Mutations in a minibinder against the response regulator DivK

The target was the two-component system cell cycle response regulator DivK, from Pseudomonadota.

Target sequence: MRKILVIEDNESNMKLASFLLENAGYLVLKATDAELGIELAIKEQPDLILMDVQLPGVDGLQATRVLKENPLTKQIHIIAMTALVMAGDREKIMDAGCNG

Starting minibinder: PSFWDFWAALRNGDDEEAREQLELLATVLAAVIFLEYGVDIDYDDFQEELLRRVEENASNPEEAYRIMRETARRFIERQ

In silico complex, binder last:
């Protein structure tokens, strides 16, 4: 069963993403902050990570860089959840190593 | 929020809430497309087209689901 890690602090967003992914047949791993998300990525080795770039504290772009620098997680595909992306933000997201 | 919460926001003219929910849905769909087809679609283009098509064409949640799936198929076929 493919696993998707969702790193999102907003309960409503987490519920919606989880609902859709579970209905599509994926196992959803949930993290409400970047630190827990990084730990779960290492421990559970998900097939894909959805990263909220607007996390409180350590932002999602910084967490993405951490994951891409770690040999244990750098191969994992990361897609940014970008609720309010300005024109320059896409470049920052791609520079951090997000695959999408 | 469930899909019904998204639909309620769209119908009430709360564009910011509806846009946030649609962008989340588009991100989830893009993740599924990558896992099932191995295709990295242009997420900005996908999000913009998905929002436009749902806002212009859907009168109810079932139509919105159909349009979202059709939009995803069109982007997969462009690859």
């Amino acid at each position: 069963m493919r696993k998707i890690l969702v790193i999102e602090d907003n309960e409503s967003n987490m519920k919606l993403a989880s609902f859709l992914l579970e209905n599509a047949g994926y196992l959803v791993l949930k993290a409400t902050d970047a630190e827990l998300g990084i730990e779960l990525a290492i421990k559970e080795q998900p097939d894909l990570i959805l990263m909220d770039v607007q996390l409180p504290g350590v932002d999602g772009l910084q967490a993405t860089r951490v994951l891409k620098e770690n040999p244990l997680t750098k191969q994992i595909h990361i897609i940014a959840m970008t609720a309010l992306v300005m024109a320059g933000d896409r470049e920052k997201i791609m520079d951090a190593g997000c695959n999408g | 929020p469930s899909f019904w919460d998204f639909w309620a926001a769209l119908r009430n003219g709360d564009d910011e809430e509806a846009r946030e929910q649609l962008e989340l849905l588009a991100t989830v769909l893009a993740a599924v497309i990558f896992l099932e087809y191995g295709v990295d679609i242009d997420y900005d283009d996908f999000q913009e087209e998905l929002l436009r098509r749902v806002e212009e064409n859907a009168s109810n949640p079932e139509e919105a689901y159909r349009i979202m799936r059709e939009t995803a198929r069109r982007f997969i076929e462009r690859q």

Nothing here rests on measured binding, and every structure and outcome is a computed prediction.

The first candidate changed the binder from L to R at position 24, L to A at 25, F to L at 34 and L to E at 35. It was predicted to lower affinity, and the complex could not be modelled reliably. All four positions lie in helix 2, where L24 had rested against the target's N13, L16 and M81, L25 against L20, and F34 against L48 and H77. Binder L35 had met the target's I4, Y26, D47 and L48. Putting charges on this largely nonpolar face while shrinking two other side chains probably cost hydrophobic packing.

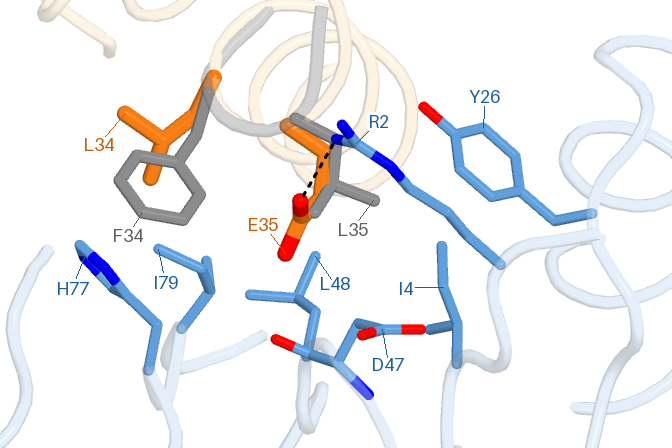
L to E at position 35 and F to L at 34 near target R2, I4, Y26, D47, L48 and H77, with old side chains gray, new ones orange and target residues blue. The close-ups each come from a single predicted structure, whose polar contacts are dashed; the text counts only contacts that most of the models share.

The next candidate carried E to T at position 23, L to S at 24, Y to L at 43 and D to Y at 44. Versus the running best, still the starting design, it was predicted to bind about equally well and was not kept. Binder T23 settled against the target's T82 and A83, while S24 held on to L16 alone. In helix 3, L43 largely let go of target I79 and G100, and Y44 traded a salt bridge with R90 for packing against V85, M86 and R90. Gains and losses may have cancelled.

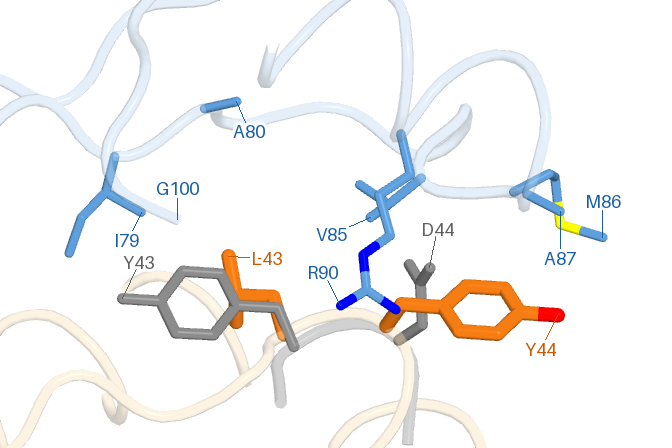
Y to L at position 43 and D to Y at 44, with target I79, V85, M86, R90 and G100.

The variant with T to M at position 27, A to S at 31, F to R at 34 and Y to K at 43 probably bound worse, according to the prediction. No dependable bound structure emerged. The original residues had covered the target's M81, L48, H77 and I79, a mostly nonpolar strip that plausibly offered little to two new positive charges and a hydroxyl.

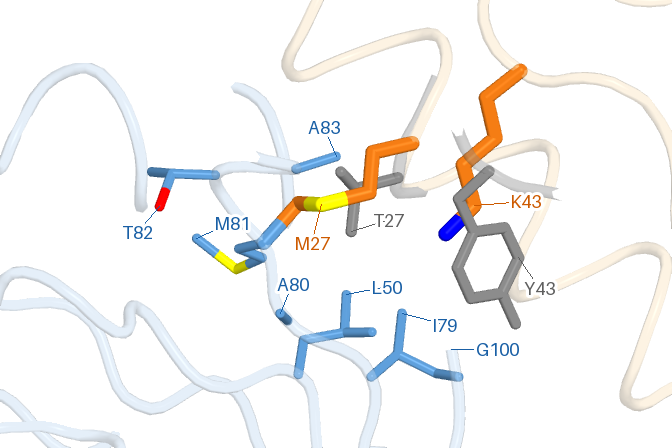
T to M at position 27 and Y to K at 43, with target L50, I79, M81 and G100.

Another candidate combined P to A at position 1, F to A at 3, L to F at 35 and D to H at 40. It was worth a look because it impaired predicted binding, leaving the binder's placement uncertain. Binder P1, F3 and D40 had only grazed the target, whereas L35 had both packed closely and formed a backbone hydrogen bond with target R2. A ring too bulky for that site was the likeliest explanation, though it was not tested alone.

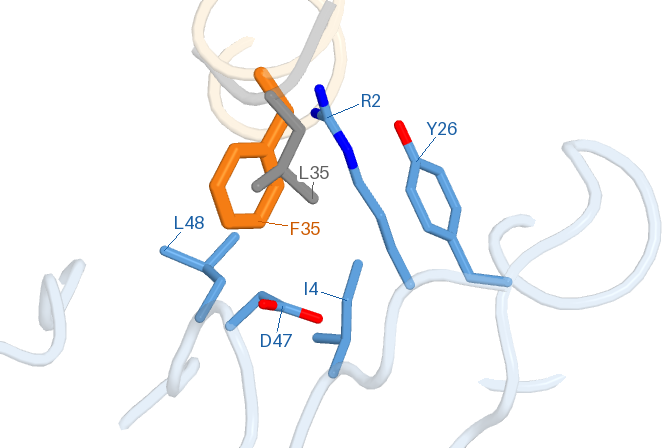
L to F at position 35, with target R2, I4, Y26, D47 and L48.

The candidate with V to I at position 28, A to T at 31, L to F at 35 and E to D at 36 was predicted to be affinity-lowering. It too lacked a trustworthy model. Binder V28 had fitted against the target's A17, L20 and L21, A31 against L48, and E36 had hydrogen-bonded to Y26. Enlarging three side chains on one helical face may have held the helix away from the target.

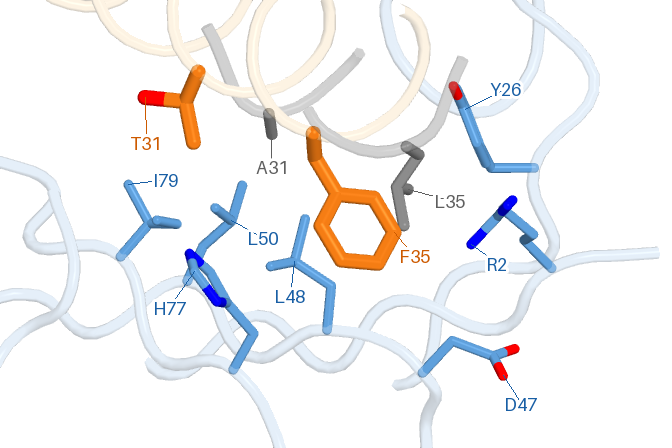
L to F at position 35 and A to T at 31, with target R2, Y26, D47, L48 and I79.

Next came E to D at position 23, A to V at 26, A to Q at 30 and Y to H at 43. Versus the running best, this candidate was predicted to bind far better, and all four mutations were carried forward. The shorter D23 sat against target A83, and the longer Q30 reached target I79, which H43 had vacated. Binder D40 also gained contact with target H77, while V26 made no lasting contact and the binder's L25 and A31 loosened from the target's L20 and L48. Helix 2 may have seated better, but these modest shifts did not explain so large a gain.

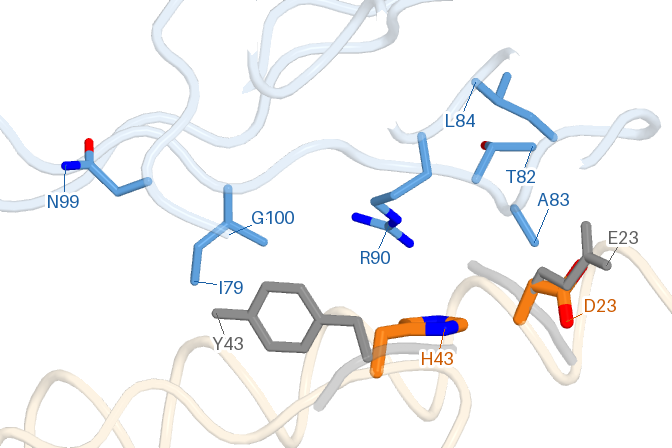
Y to H at position 43 and E to D at 23, with target I79, T82, A83, R90 and G100.

The variant with F to I at position 34, L to I at 35, E to P at 36 and D to K at 44 was expected to bind far worse. It yielded no reliable complex. Binder E36 and D44 had formed salt bridges with the target's R2 and R90, which neither replacement could make. Proline beside two beta-branched residues could also have distorted helix 2 where it met target Y26 and L48.

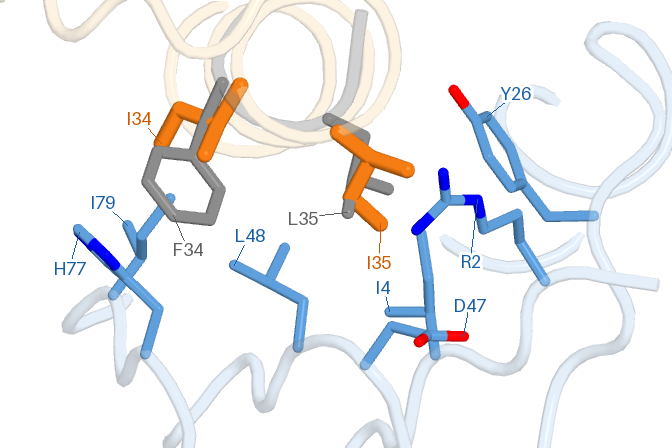
L to I at position 35 and F to I at 34, with target I4, Y26, D47, L48 and H77.

A further candidate introduced Q to Y at position 21, L to V at 24, L to I at 25 and D to E at 40. It improved predicted binding and became the running best. Binder Y21 added target S12 to the existing L16 contact, V24 kept N13, L16 and A17 but lost M81, and I25 engaged L16 and L20. Binder S2 gained hydrogen bonds to the backbone of target K15 and L16. Fuller coverage of this target helix seemingly outweighed the hydrogen bond to H77 that E40 gave up and the contact with L48 that binder F34 lost.

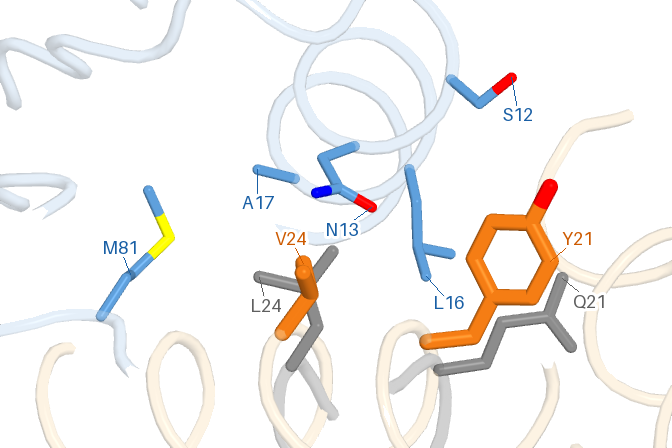
L to V at position 24 and Q to Y at 21, with target S12, N13, L16, A17 and M81.

The candidate with F to M at position 3, E to R at 20, A to V at 31 and E to D at 36 was predicted to lower affinity sharply. Binder V31 added contact with target I79, D36 gained a salt bridge with R2, and R20 still hydrogen-bonded to N13. However, M3 only brushed target F19, and the binder's S2, D23 and L35 lost contacts with the target's L16, T82 and I4. The larger residue at 31 may have shifted the helix, so that local gains cost fit elsewhere.

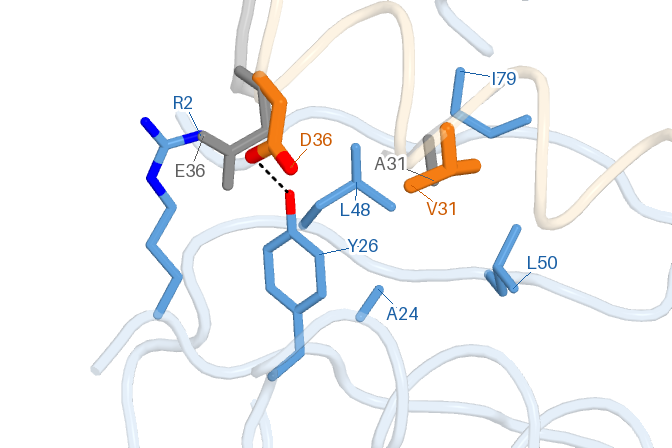
A to V at position 31 and E to D at 36, with target R2, Y26, L48 and I79.

Then came S to N at position 2, V to M at 28 and M to I at 68. Versus the running best, predicted binding was far worse. Binder N2 lost the hydrogen bonds to target K15 and L16, and I68 in helix 4 no longer reached L20. M28 kept the same neighbors as valine, but its extra length may have displaced the binder, since F3 left target F19 and D23 left T82.

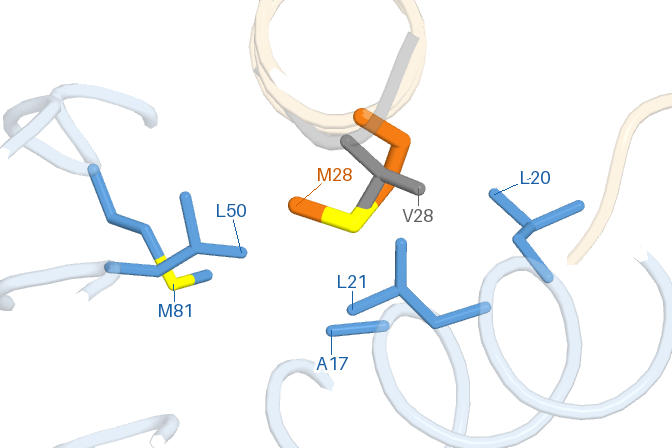
V to M at position 28, with target A17, L20, L21, L50 and M81.

The variant with Y to H at position 21, D to H at 23, L to M at 35 and E to S at 40 probably bound worse, as modelled. Binder H23 added target M81 but lost aspartate's hydrogen bond to the T82 backbone. H21 no longer reached target S12, M35 exchanged packing on I4 for R2, and S40 remained peripheral. The binder's first two residues also slipped from target F19 and K15, suggesting a loss spread over several sites.

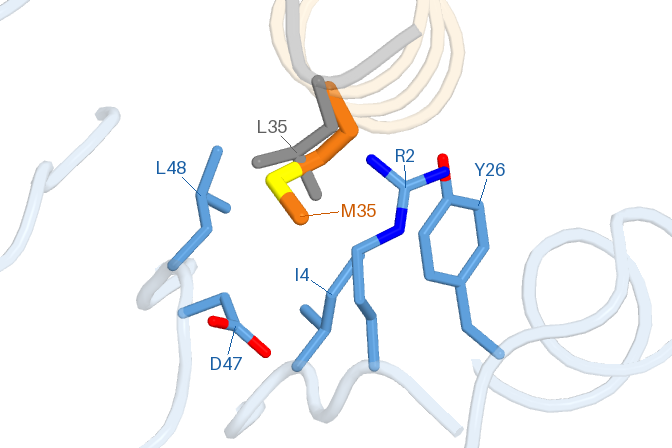
L to M at position 35, with target R2, I4, Y26, D47 and L48.

The following candidate had T to A at position 27, Q to L at 30, A to W at 31 and M to W at 68. It was worth a look because it severely impaired predicted binding, with no credible bound arrangement. Tryptophan probably could not fit where binder A31 had met target L48, and might also have crowded L20 from position 68. Alanine at 27 offered less surface to target M81.

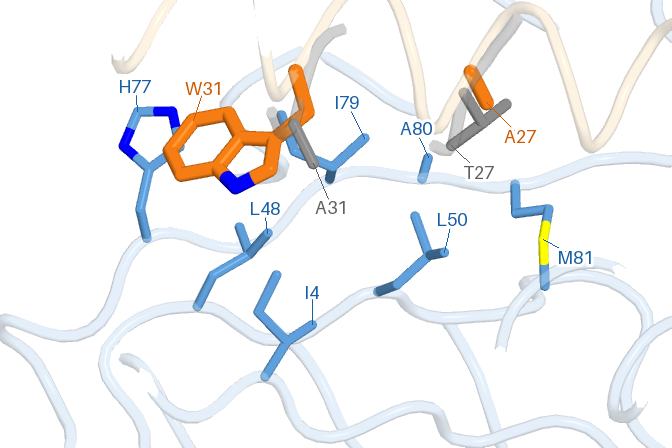
A to W at position 31 and T to A at 27, with target L48, L50, I79 and M81.

The candidate with F to W at position 3, E to L at 20, I to L at 25 and F to Y at 34 was computed to be affinity-lowering. Binder W3 lost target F19, the new L20 swapped a hydrogen bond with target N13 for contact with A83, and L25 scarcely met the target's L20. Binder Y34 regained target L48, but that apparently did not offset the weaker hold on the target helix.

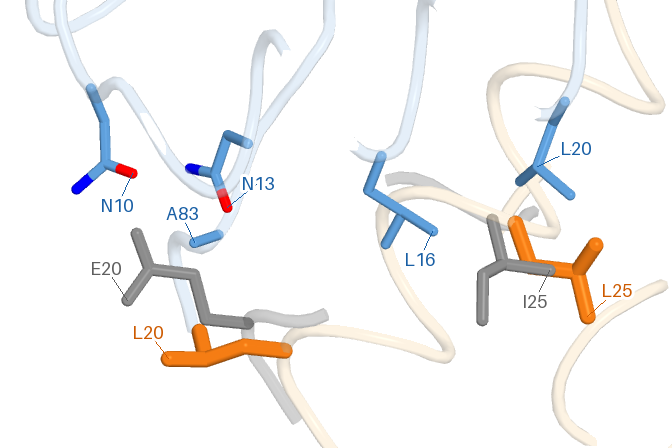
E to L at position 20 and I to L at 25, with target N13, L16, L20 and A83.

Another candidate made D to S at position 23, F to R at 34 and Y to L at 65. Versus the running best, it was predicted to bind worse. Binder S23 preserved the hydrogen bond to target T82, and R34 lay against L48 and H77. L65, lacking a hydroxyl, lost the hydrogen bond to target N23. That may have loosened neighboring helix 1, where binder S2 and F3 released target K15 and F19.

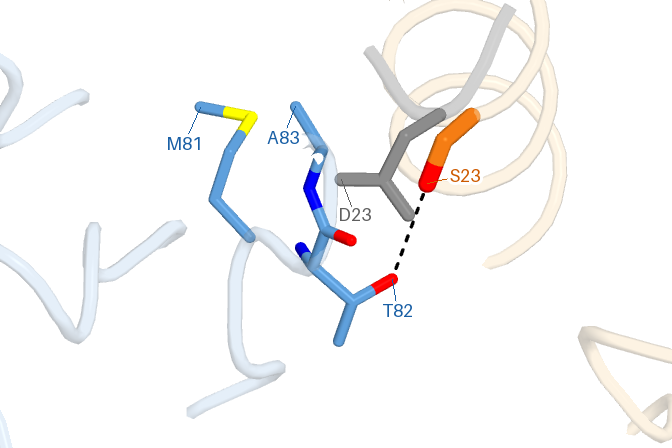
D to S at position 23, with target M81, T82 and A83.

The variant with P to M at position 1, S to F at 2, V to W at 28 and Q to T at 30 was expected to bind far worse. Its position on the target could not be established. Tryptophan was probably much too large for valine's place among target A17, L20 and L21, and binder F2 may have crowded K15 and L16.

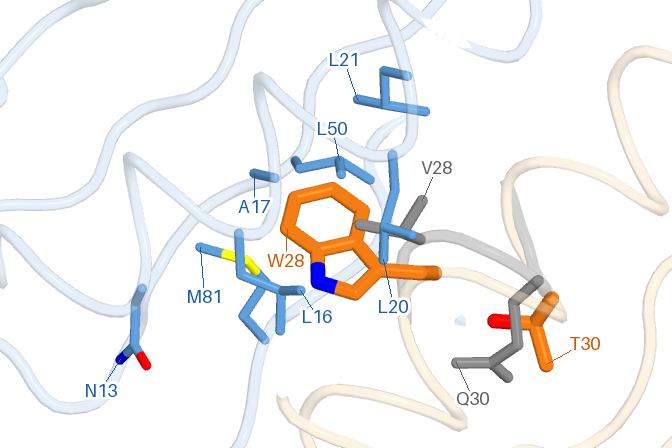
V to W at position 28 and Q to T at 30, with target L16, A17, L20, L21 and M81.

The next candidate carried S to P at position 2, R to K at 11 and E to Q at 20. It improved predicted binding and became the running best. Binder P2 gave up serine's hydrogen bonds but packed against the target's K15, L16 and F19. K11 stayed clear of the target, and Q20 lost the hydrogen bond to N13. Proline suits the start of a helix, and its compact ring against this nonpolar surface was the likeliest source of the gain, though it was not isolated.

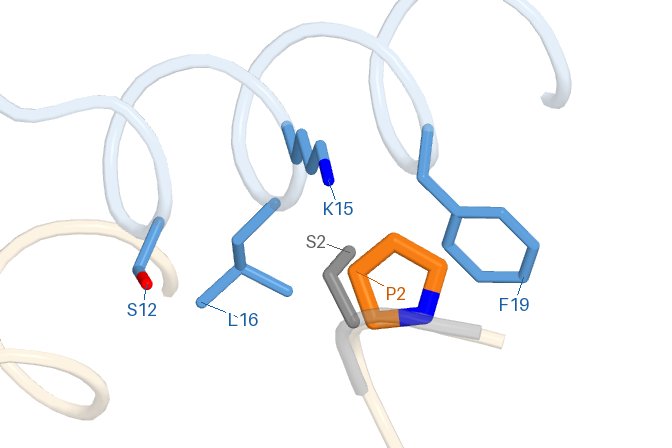
S to P at position 2, with target S12, K15, L16 and F19.

That candidate was the best overall, with a confidently modelled interface and far better predicted binding than the start. It held P2, K11, Q20, Y21, D23, V24, I25, V26, Q30, E40 and H43 as its mutations.

Final minibinder: PPFWDFWAALKNGDDEEARQYLDVIVTVLQAVIFLEYGVEIDHDDFQEELLRRVEENASNPEEAYRIMRETARRFIERQ

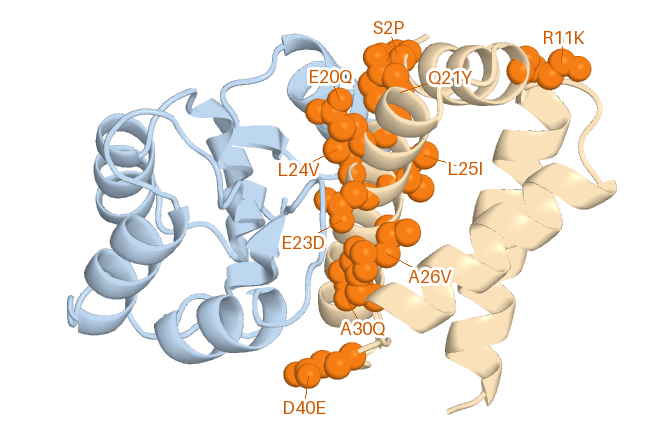
The whole final complex, with the target pale blue, the binder pale orange and side chains that differ from the start as orange spheres.

The predictions favored a closely fitted, mostly nonpolar helix 2. Binder V24, I25 and V28 covered the target's L16, A17, L20 and L21, with Y21 extending to S12 and L16. Small T27 and A31 suited target M81 and L48, V32 met A24 and Y26, and F34 met H77. Leucine was favored at 35, against target I4, Y26, D47 and L48. Outside that helix, binder P1, P2 and F3 gathered around target F19, and M68 reached L20. Polar residues were favored at the edges, with D23 beside target T82 and A83, E36 hydrogen-bonding to Y26 and Y65 to N23.

The predictions argued against added bulk at binder positions 28 and 31, and against replacing T27, F34, L35 or E36, since every candidate that did so fared worse. Positions 23, 24 and 43 were more accommodating. Because mutations always came in groups, these preferences are inferences, and good overall fit appeared to matter more than any single hydrogen bond or salt bridge.